# Side-chain replacements in a nanobody against a RelE/ParE family toxin

A binder at this site must accommodate three kinds of chemistry: an exposed strand backbone, nonpolar side chains, and a helix bearing opposite charges close together. The target is a bacterial type II toxin-antitoxin system toxin of the RelE/ParE family. Nothing here is measured: structures and outcomes alike are computed predictions.

Target sequence: MTGSMQIAFLETAQGELDGAIEYYNRERHSLGDEFLIEVLRALDRIAAFPEAWPQFSTRTRRCLLKRFPYGIIYQYSGNSILVIAVAHLHRKPDYWKRRHRV

Starting nanobody: QVQLAETGGGLVQPGGARTLSCAASESNSGLIFMGWYRQAPGKPRELVAEILPPDSIDYGDSLKGRFTISRDNAANTVNLQMNNLAPEDTALYYCNAMEIRWGIITFYWGQGTQVTVSS

In silico complex, binder last:
């Protein structure tokens, strides 16, 4: 049976993604592209197995990237995924909780 | 919106080979990812292979070395070459794809094509 699932980013999560890509591209040529590939691969896994990752808050789950100290924090409901944050693991833990609650 | 059509399934003898093909209904430049998952009866779905962007390929942990994914971007087609097939490869094989359009990421799944390896 055919199907689809939409993934959307909160504007701030999109900003975090873009910022991380820019940061890594400054660190080494094409490293930001490698970061983006890892994010897209993780989103594919989230779409395929939306409930397989540990809950991170009441309404979110977190999928950790392999090569980068980042997690994708998302909500899953029905046919869609909402990315709440692309969070660096060593920054203020919990800064994303305010977004989740709003 | 995007429709995925898998072909190439069927009955195969152990040690045999088969090529699966998946064609996307749209030839727009929005498709940046294509891949394959499979599900055997009574088992969870598992990754077989994916290609993202055209030169970034990942394979399922137990499938590396026997399966090869390739993509024809002009035809919006992805192929899965499967070699040395065994009964544990019996499954429904699903094509999937990712489209980015208007800032929205959409994942699509095909109906699947059955591959059956005689025991």
């Amino acid at each position: 049976m055919t199907g689809s699932m939409q993934i959307a980013f909160l504007e701030t999560a999109q900003g975090e993604l873009d910022g991380a890509i820019e940061y890594y591209n400054r660190e080494r040529h094409s490293l930001g592209d490698e970061f983006l590939i890892e994010v897209l691969r993780a989103l594919d896994r989230i779409a395929a197995f939306p409930e397989a990752w540990p809950q991170f808050s009441t309404r979110t789950r977190r999928c950790l990237l392999k090569r980068f100290p980042y997690g994708i924090i998302y909500q899953y409901s029905g046919n869609s995924i909402l990315v709440i944050a692309v969070a660096h693991l060593h920054r203020k833990p919990d800064y994303w909780k305010r977004r989740h609650r709003v | 919106q995007v429709q995925l059509a898998e072909t190439g399934g069927g009955l195969v003898q152990p040690g045999g080979a088969r090529t699966l093909s998946c064609a996307a209904s749209e030839s727009n430049s929005g498709l940046i990812f294509m891949g394959w998952y499979r599900q055997a009866p009574g088992k969870p779905r598992e990754l077989v292979a994916e290609i993202l962007p055209p030169d970034s390929i990942d394979y399922g942990d137990s499938l590396k070395g026997r399966f090869t994914i390739s993509r024809d971007n002009a035809a919006n087609t992805v192929n899965l070459q499967m070699n040395n097939l065994a009964p544990e490869d019996t499954a429904l094989y699903y094509c999937n794809a990712m489209e980015i359009r208007w800032g929205i990421i959409t994942f699509y799944w095909g109906q699947g094509t059955q591959v059956t390896v005689s025991s």

Numbering is sequential along each chain, not by an antibody scheme. Replacements are always in the binder, and each trial is built on and compared with the incumbent, the best design so far.

## CDR2 and CDR3 across the helix and strand

In trial 1, E50Y + S56P is predicted to be strongly detrimental to binding. In the starting design, these CDR2 residues face the target helix: E50 forms salt bridges with target R41 and R45, and S56 hydrogen-bonds to target R41. The variant cannot be placed reliably, plausibly because tyrosine supplies no charge and proline removes the hydroxyl and constrains the loop.

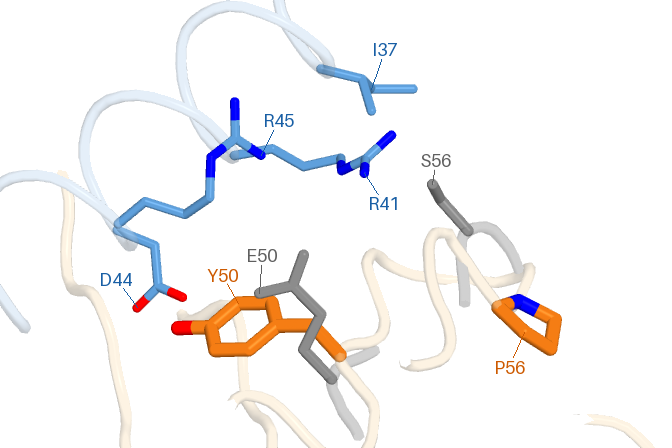
E50Y + S56P near target I37, R41, D44 and R45, with old side chains gray, new ones orange and target residues blue, as in all close-ups. In every panel, a dashed line is a polar contact in that particular model; some don't hold up in repeat predictions, and the text doesn't count them.

What D58E + F107A produces in trial 2 is tighter predicted binding. The longer acid in CDR2 keeps its salt bridge to target R45 and adds others to target R41 and K66. In CDR3, alanine gives up the ring's contacts with target I7, L43, D44 and A47 but retains the backbone hydrogen bond to target M5. Binder M98 and W109 take over several of those contacts. Either replacement could account for the gain, and both enter the incumbent.

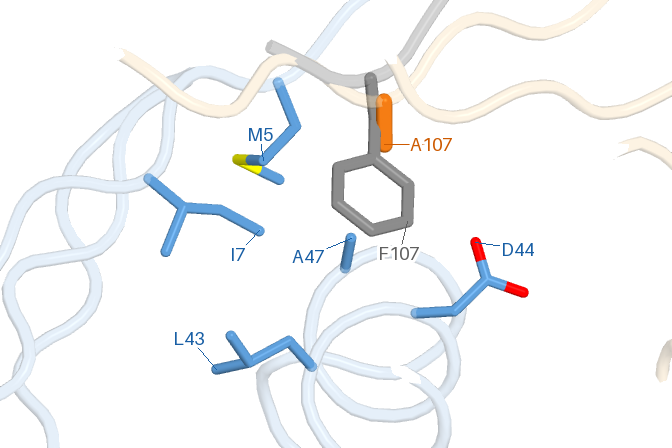
F107A beside target M5, I7, L43, D44 and A47.

Trial 3 models L52I + S56R + I57Q, all in CDR2, and binding appears unaffected. Residue 52 shifts from target I37 to R41, while Q57 makes no lasting contact. R56 trades hydrogen bonds to target R41 for a salt bridge with target E38, but lies near target R41 and R67, so attraction and repulsion may cancel.

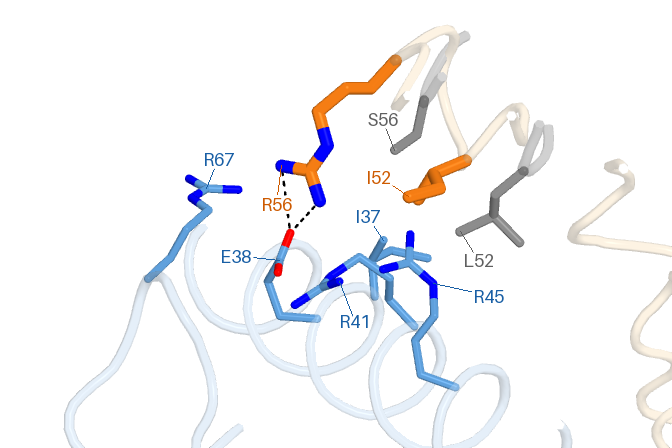
S56R + L52I with target I37, E38, R41, R45 and R67.

## CDR3 along the target's first strand

In trial 4, A107G + Y108Q seems to hurt modeled binding severely. The backbone bond to target M5 and the contact with target S4 both survive. However, binder N96 loses its hydrogen bond to target D44, and binder W109 leaves target M5 and A47. Glycine may loosen the paired strand, although the contacts alone hardly explain so large a drop.

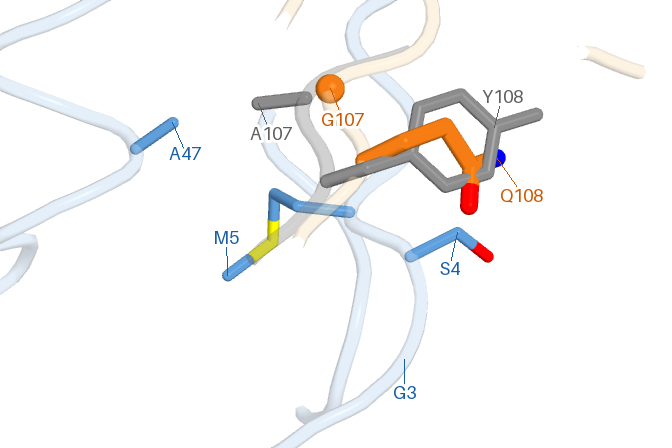
A107G + Y108Q alongside target G3, S4, M5 and A47.

For I105F + A107S, in trial 5, the predicted outlook is neutral. Both backbone bonds to the target strand persist, and F105 reaches beyond target I7 to F9, L40 and L43, a nonpolar patch suited to a ring. Losses elsewhere, including the bond from binder N96 to target D44, may offset this. The trial 2 design remains the incumbent.

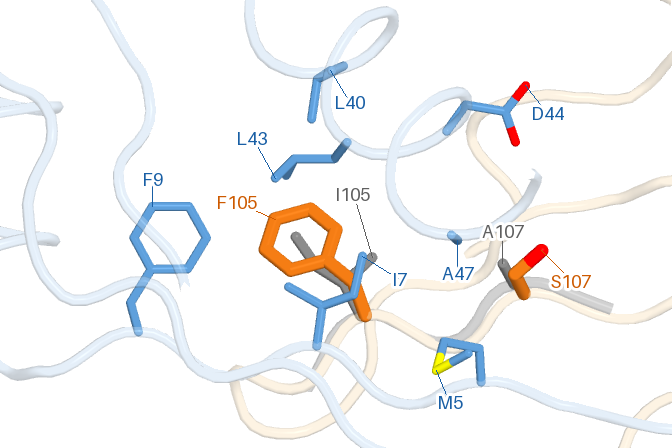
I105F + A107S with target M5, I7, F9, L40 and L43.

## CDR2 opposite the charged helix face

In trial 6, S56K + E58W + I105S is predicted to be highly detrimental, and no dependable binding arrangement emerges. Lysine brings positive charge where serine bonded to target R41, tryptophan removes the acid serving target R41, R45 and K66, and serine replaces a nonpolar side chain against target I7. Any of these could contribute.

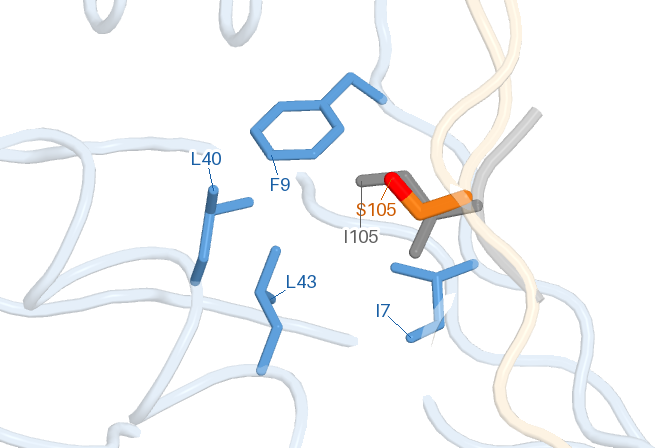
I105S near target I7, F9, L40 and L43.

What trial 7 yields with E50I + E58N + T106S is much weaker predicted binding, again without a reliable placement. T106 only grazes the target strand in the incumbent, so the likelier cause is the loss of both acids that pair with target R41 and R45.

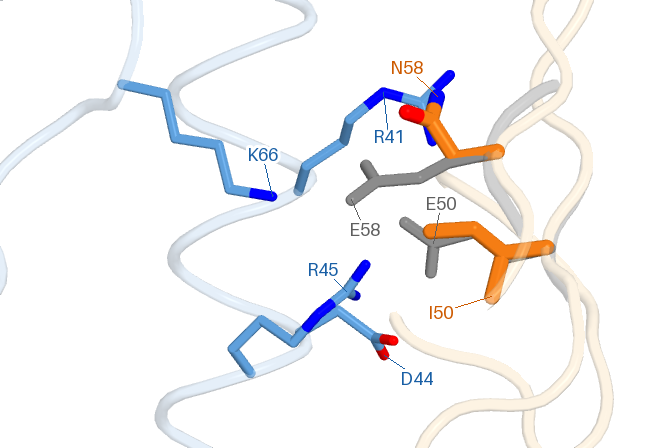
E58N + E50I laid onto the earlier design's pose, with target R41, D44, R45 and K66.

Trial 8 models E50R + I104G + Y108R, which appears to impair binding greatly. The nanobody adopts a different pose, in which R50 pairs with target D44 instead of the arginines. In CDR3, positions 104 and 108 lose their contacts with target Q6 and S4. Relieving the repulsion between binder E50 and target D44 apparently does not make up for these losses.

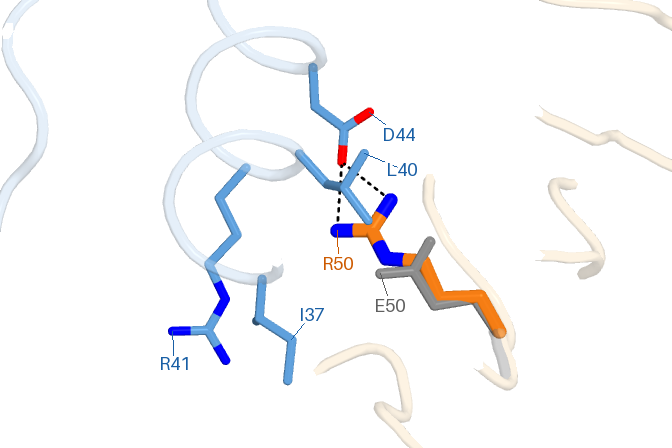
E50R with target I37, L40, R41 and D44, the old binder laid onto the new pose.

## CDR1 and CDR3 around target L40 and D44

In trial 9, I32Y + N96D seems neutral for modeled binding. Tyrosine in CDR1 rests against target L40, as isoleucine does. In CDR3, D96 turns a hydrogen bond with target D44 into a like-charge encounter, perhaps offset by new contacts such as binder I100 with target L40.

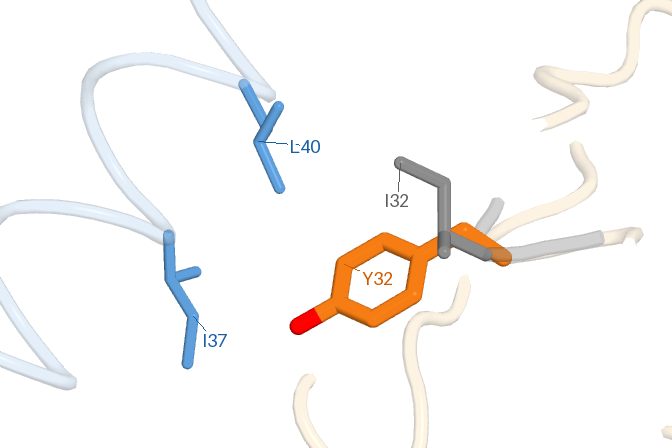
I32Y beside target I37 and L40.

The outlook for F33I + Y108N, in trial 10, is little change in predicted binding. I33 in CDR1 keeps the contact with target D44 and adds target L40, whereas N108 only brushes target G3 and S4. Binder Y37 and S56 each lose a hydrogen bond, with no evident net cost.

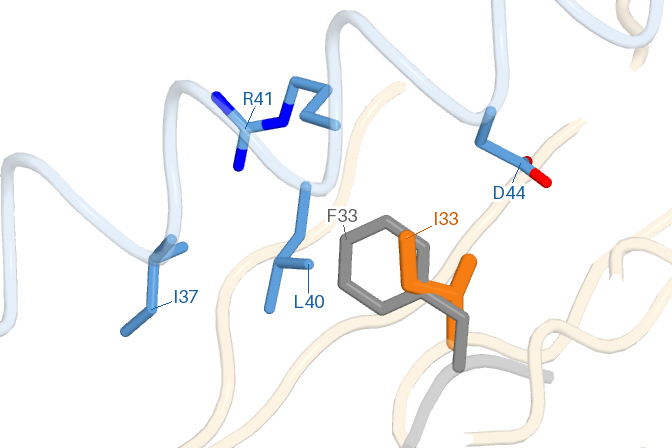
F33I with target I37, L40, R41 and D44.

In trial 11, F33V + Y108F is predicted to be neutral. V33 still touches target D44, and F108 still lies against target S4. Neither the ring at 33 nor the hydroxyl at 108 appears essential, and the trial 2 design stays in place.

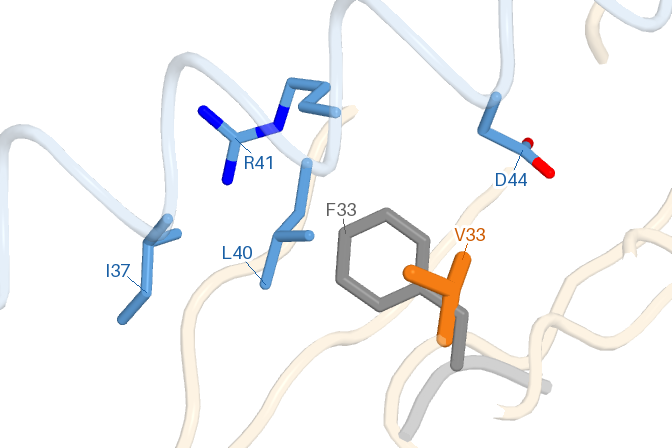
F33V with target I37, L40, R41 and D44.

## CDR2 along the helix from target I37 to R45

What L52Y + S56V produces in trial 12 is tighter modeled binding. Y52 keeps the contact with target I37, lies against target R41 and hydrogen-bonds to it, while V56 gives up serine's bonds to that arginine. Tyrosine's ring and hydroxyl suit a long side chain with a polar tip, which may outweigh the lost salt bridges from binder E50 to target R41 and binder E58 to target K66. The pair is carried forward.

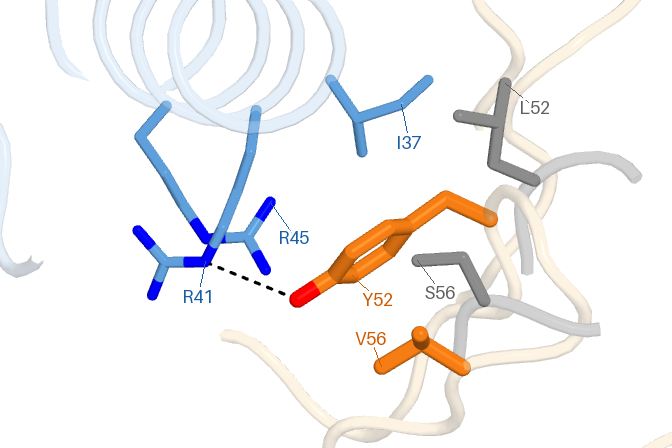
L52Y + S56V near target I37, R41 and R45.

Trial 13 models I32W + E50K + P53M, and binding appears greatly impaired. W32 and M53 lose their predecessors' contacts with target L40 and I37, respectively. K50 pairs with target D44 at the expense of the bridge to target R45. This echoes trial 8, although neither trial isolates the charge reversal.

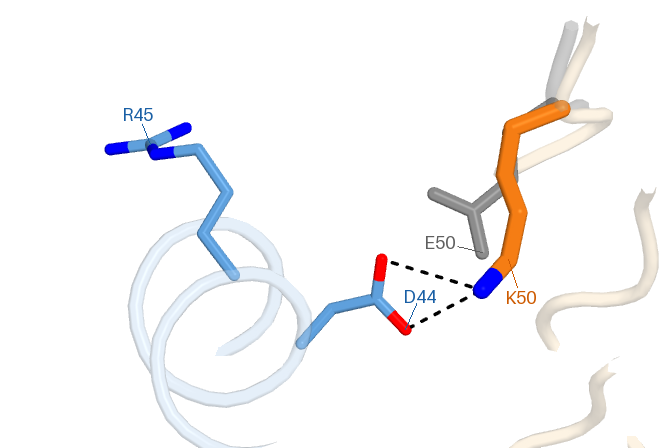
E50K with target D44 and R45.

## CDR3 between the strand and the helix

In trial 14, A107N + Y108V seems to leave predicted binding unchanged. N107 keeps the backbone bond to target M5, hydrogen-bonds to target D44 and touches target A47. Meanwhile, binder W109 loses target M5 and A47, and V108 only skims the strand, so gains and losses may balance.

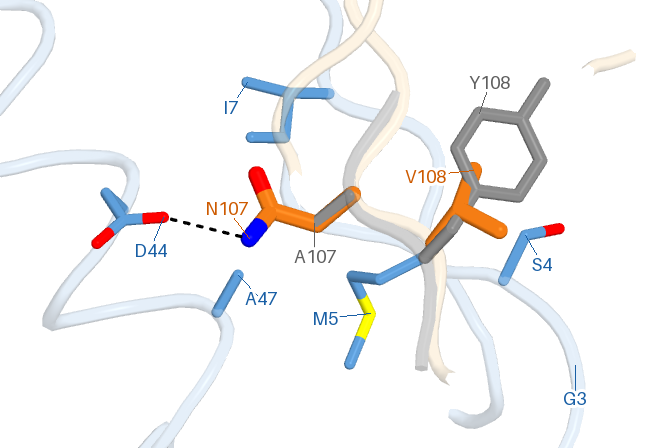
A107N + Y108V with target G3, S4, M5, I7, D44 and A47.

For G30N + E58D + I105Y, in trial 15, the predicted outlook is positive. Y105 keeps the backbone bond to target I7 and extends its ring to target F9, L40 and L43. D58, the original residue, preserves the bridges to target R41 and R45, and N30 in CDR1 makes no steady contact. The ring is a plausible contributor, but F105 reaches the same patch in trial 5 without a net gain, so credit remains uncertain. All three replacements enter the incumbent.

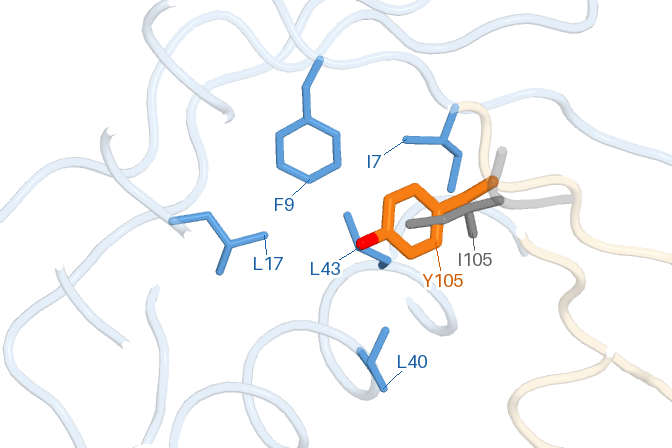
I105Y among target I7, F9, L17, L40 and L43.

In trial 16, M98L + W102G is predicted to be detrimental. L98 touches target L40 instead of L43, and binder Y52 and V56 lose contacts with target L40 and I37, respectively. Branched leucine may fit less well than flexible methionine. Position 102 has no steady contact in either form, but glycine could alter the loop's shape.

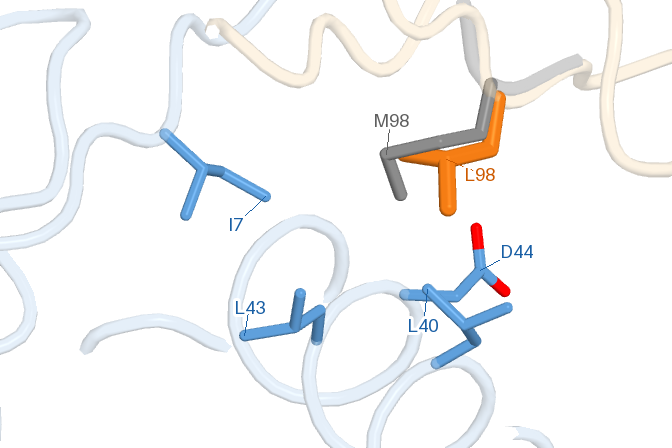
M98L with target I7, L40, L43 and D44.

## The complete interface

The best design is that of trial 15, which carries G30N + L52Y + S56V + I105Y + F107A relative to the start. It is predicted to bind far better than the starting nanobody, with a confidently modeled interface.

Final nanobody: QVQLAETGGGLVQPGGARTLSCAASESNSNLIFMGWYRQAPGKPRELVAEIYPPDVIDYGDSLKGRFTISRDNAANTVNLQMNNLAPEDTALYYCNAMEIRWGIYTAYWGQGTQVTVSS

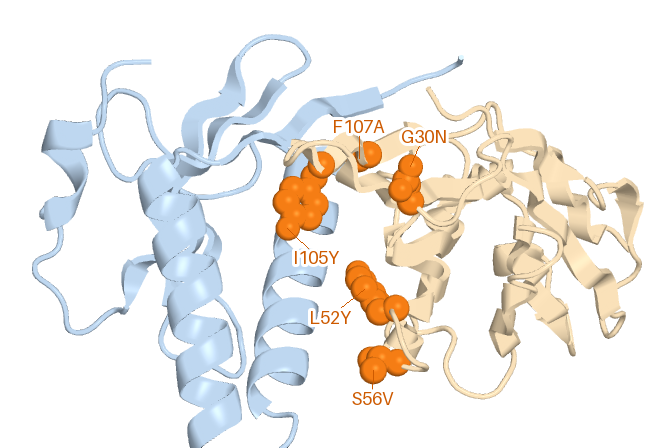
The final complex, with the target pale blue, the binder pale orange and side chains that differ from the start as orange spheres.

The predictions favor a binder that pairs with the target strand, through backbone bonds from positions 105, 107 and 109 to target I7, M5 and G3. They favor tyrosine at 105 against target F9, L40 and L43, methionine at 98 against target L43, and a compact residue at 107, though glycine there is suspect. Positions 33 and 108 appear more permissive.

Opposite the helix, they favor glutamate at 50, either acid at 58, and tyrosine at 52 spanning target I37, L40 and R41, with framework Y37 and CDR3 N96 hydrogen-bonding to target D44. The main change to avoid is removing or reversing the negative charge facing target R41 and R45. Every trial that does so fares far worse in the model, although each also carries other replacements.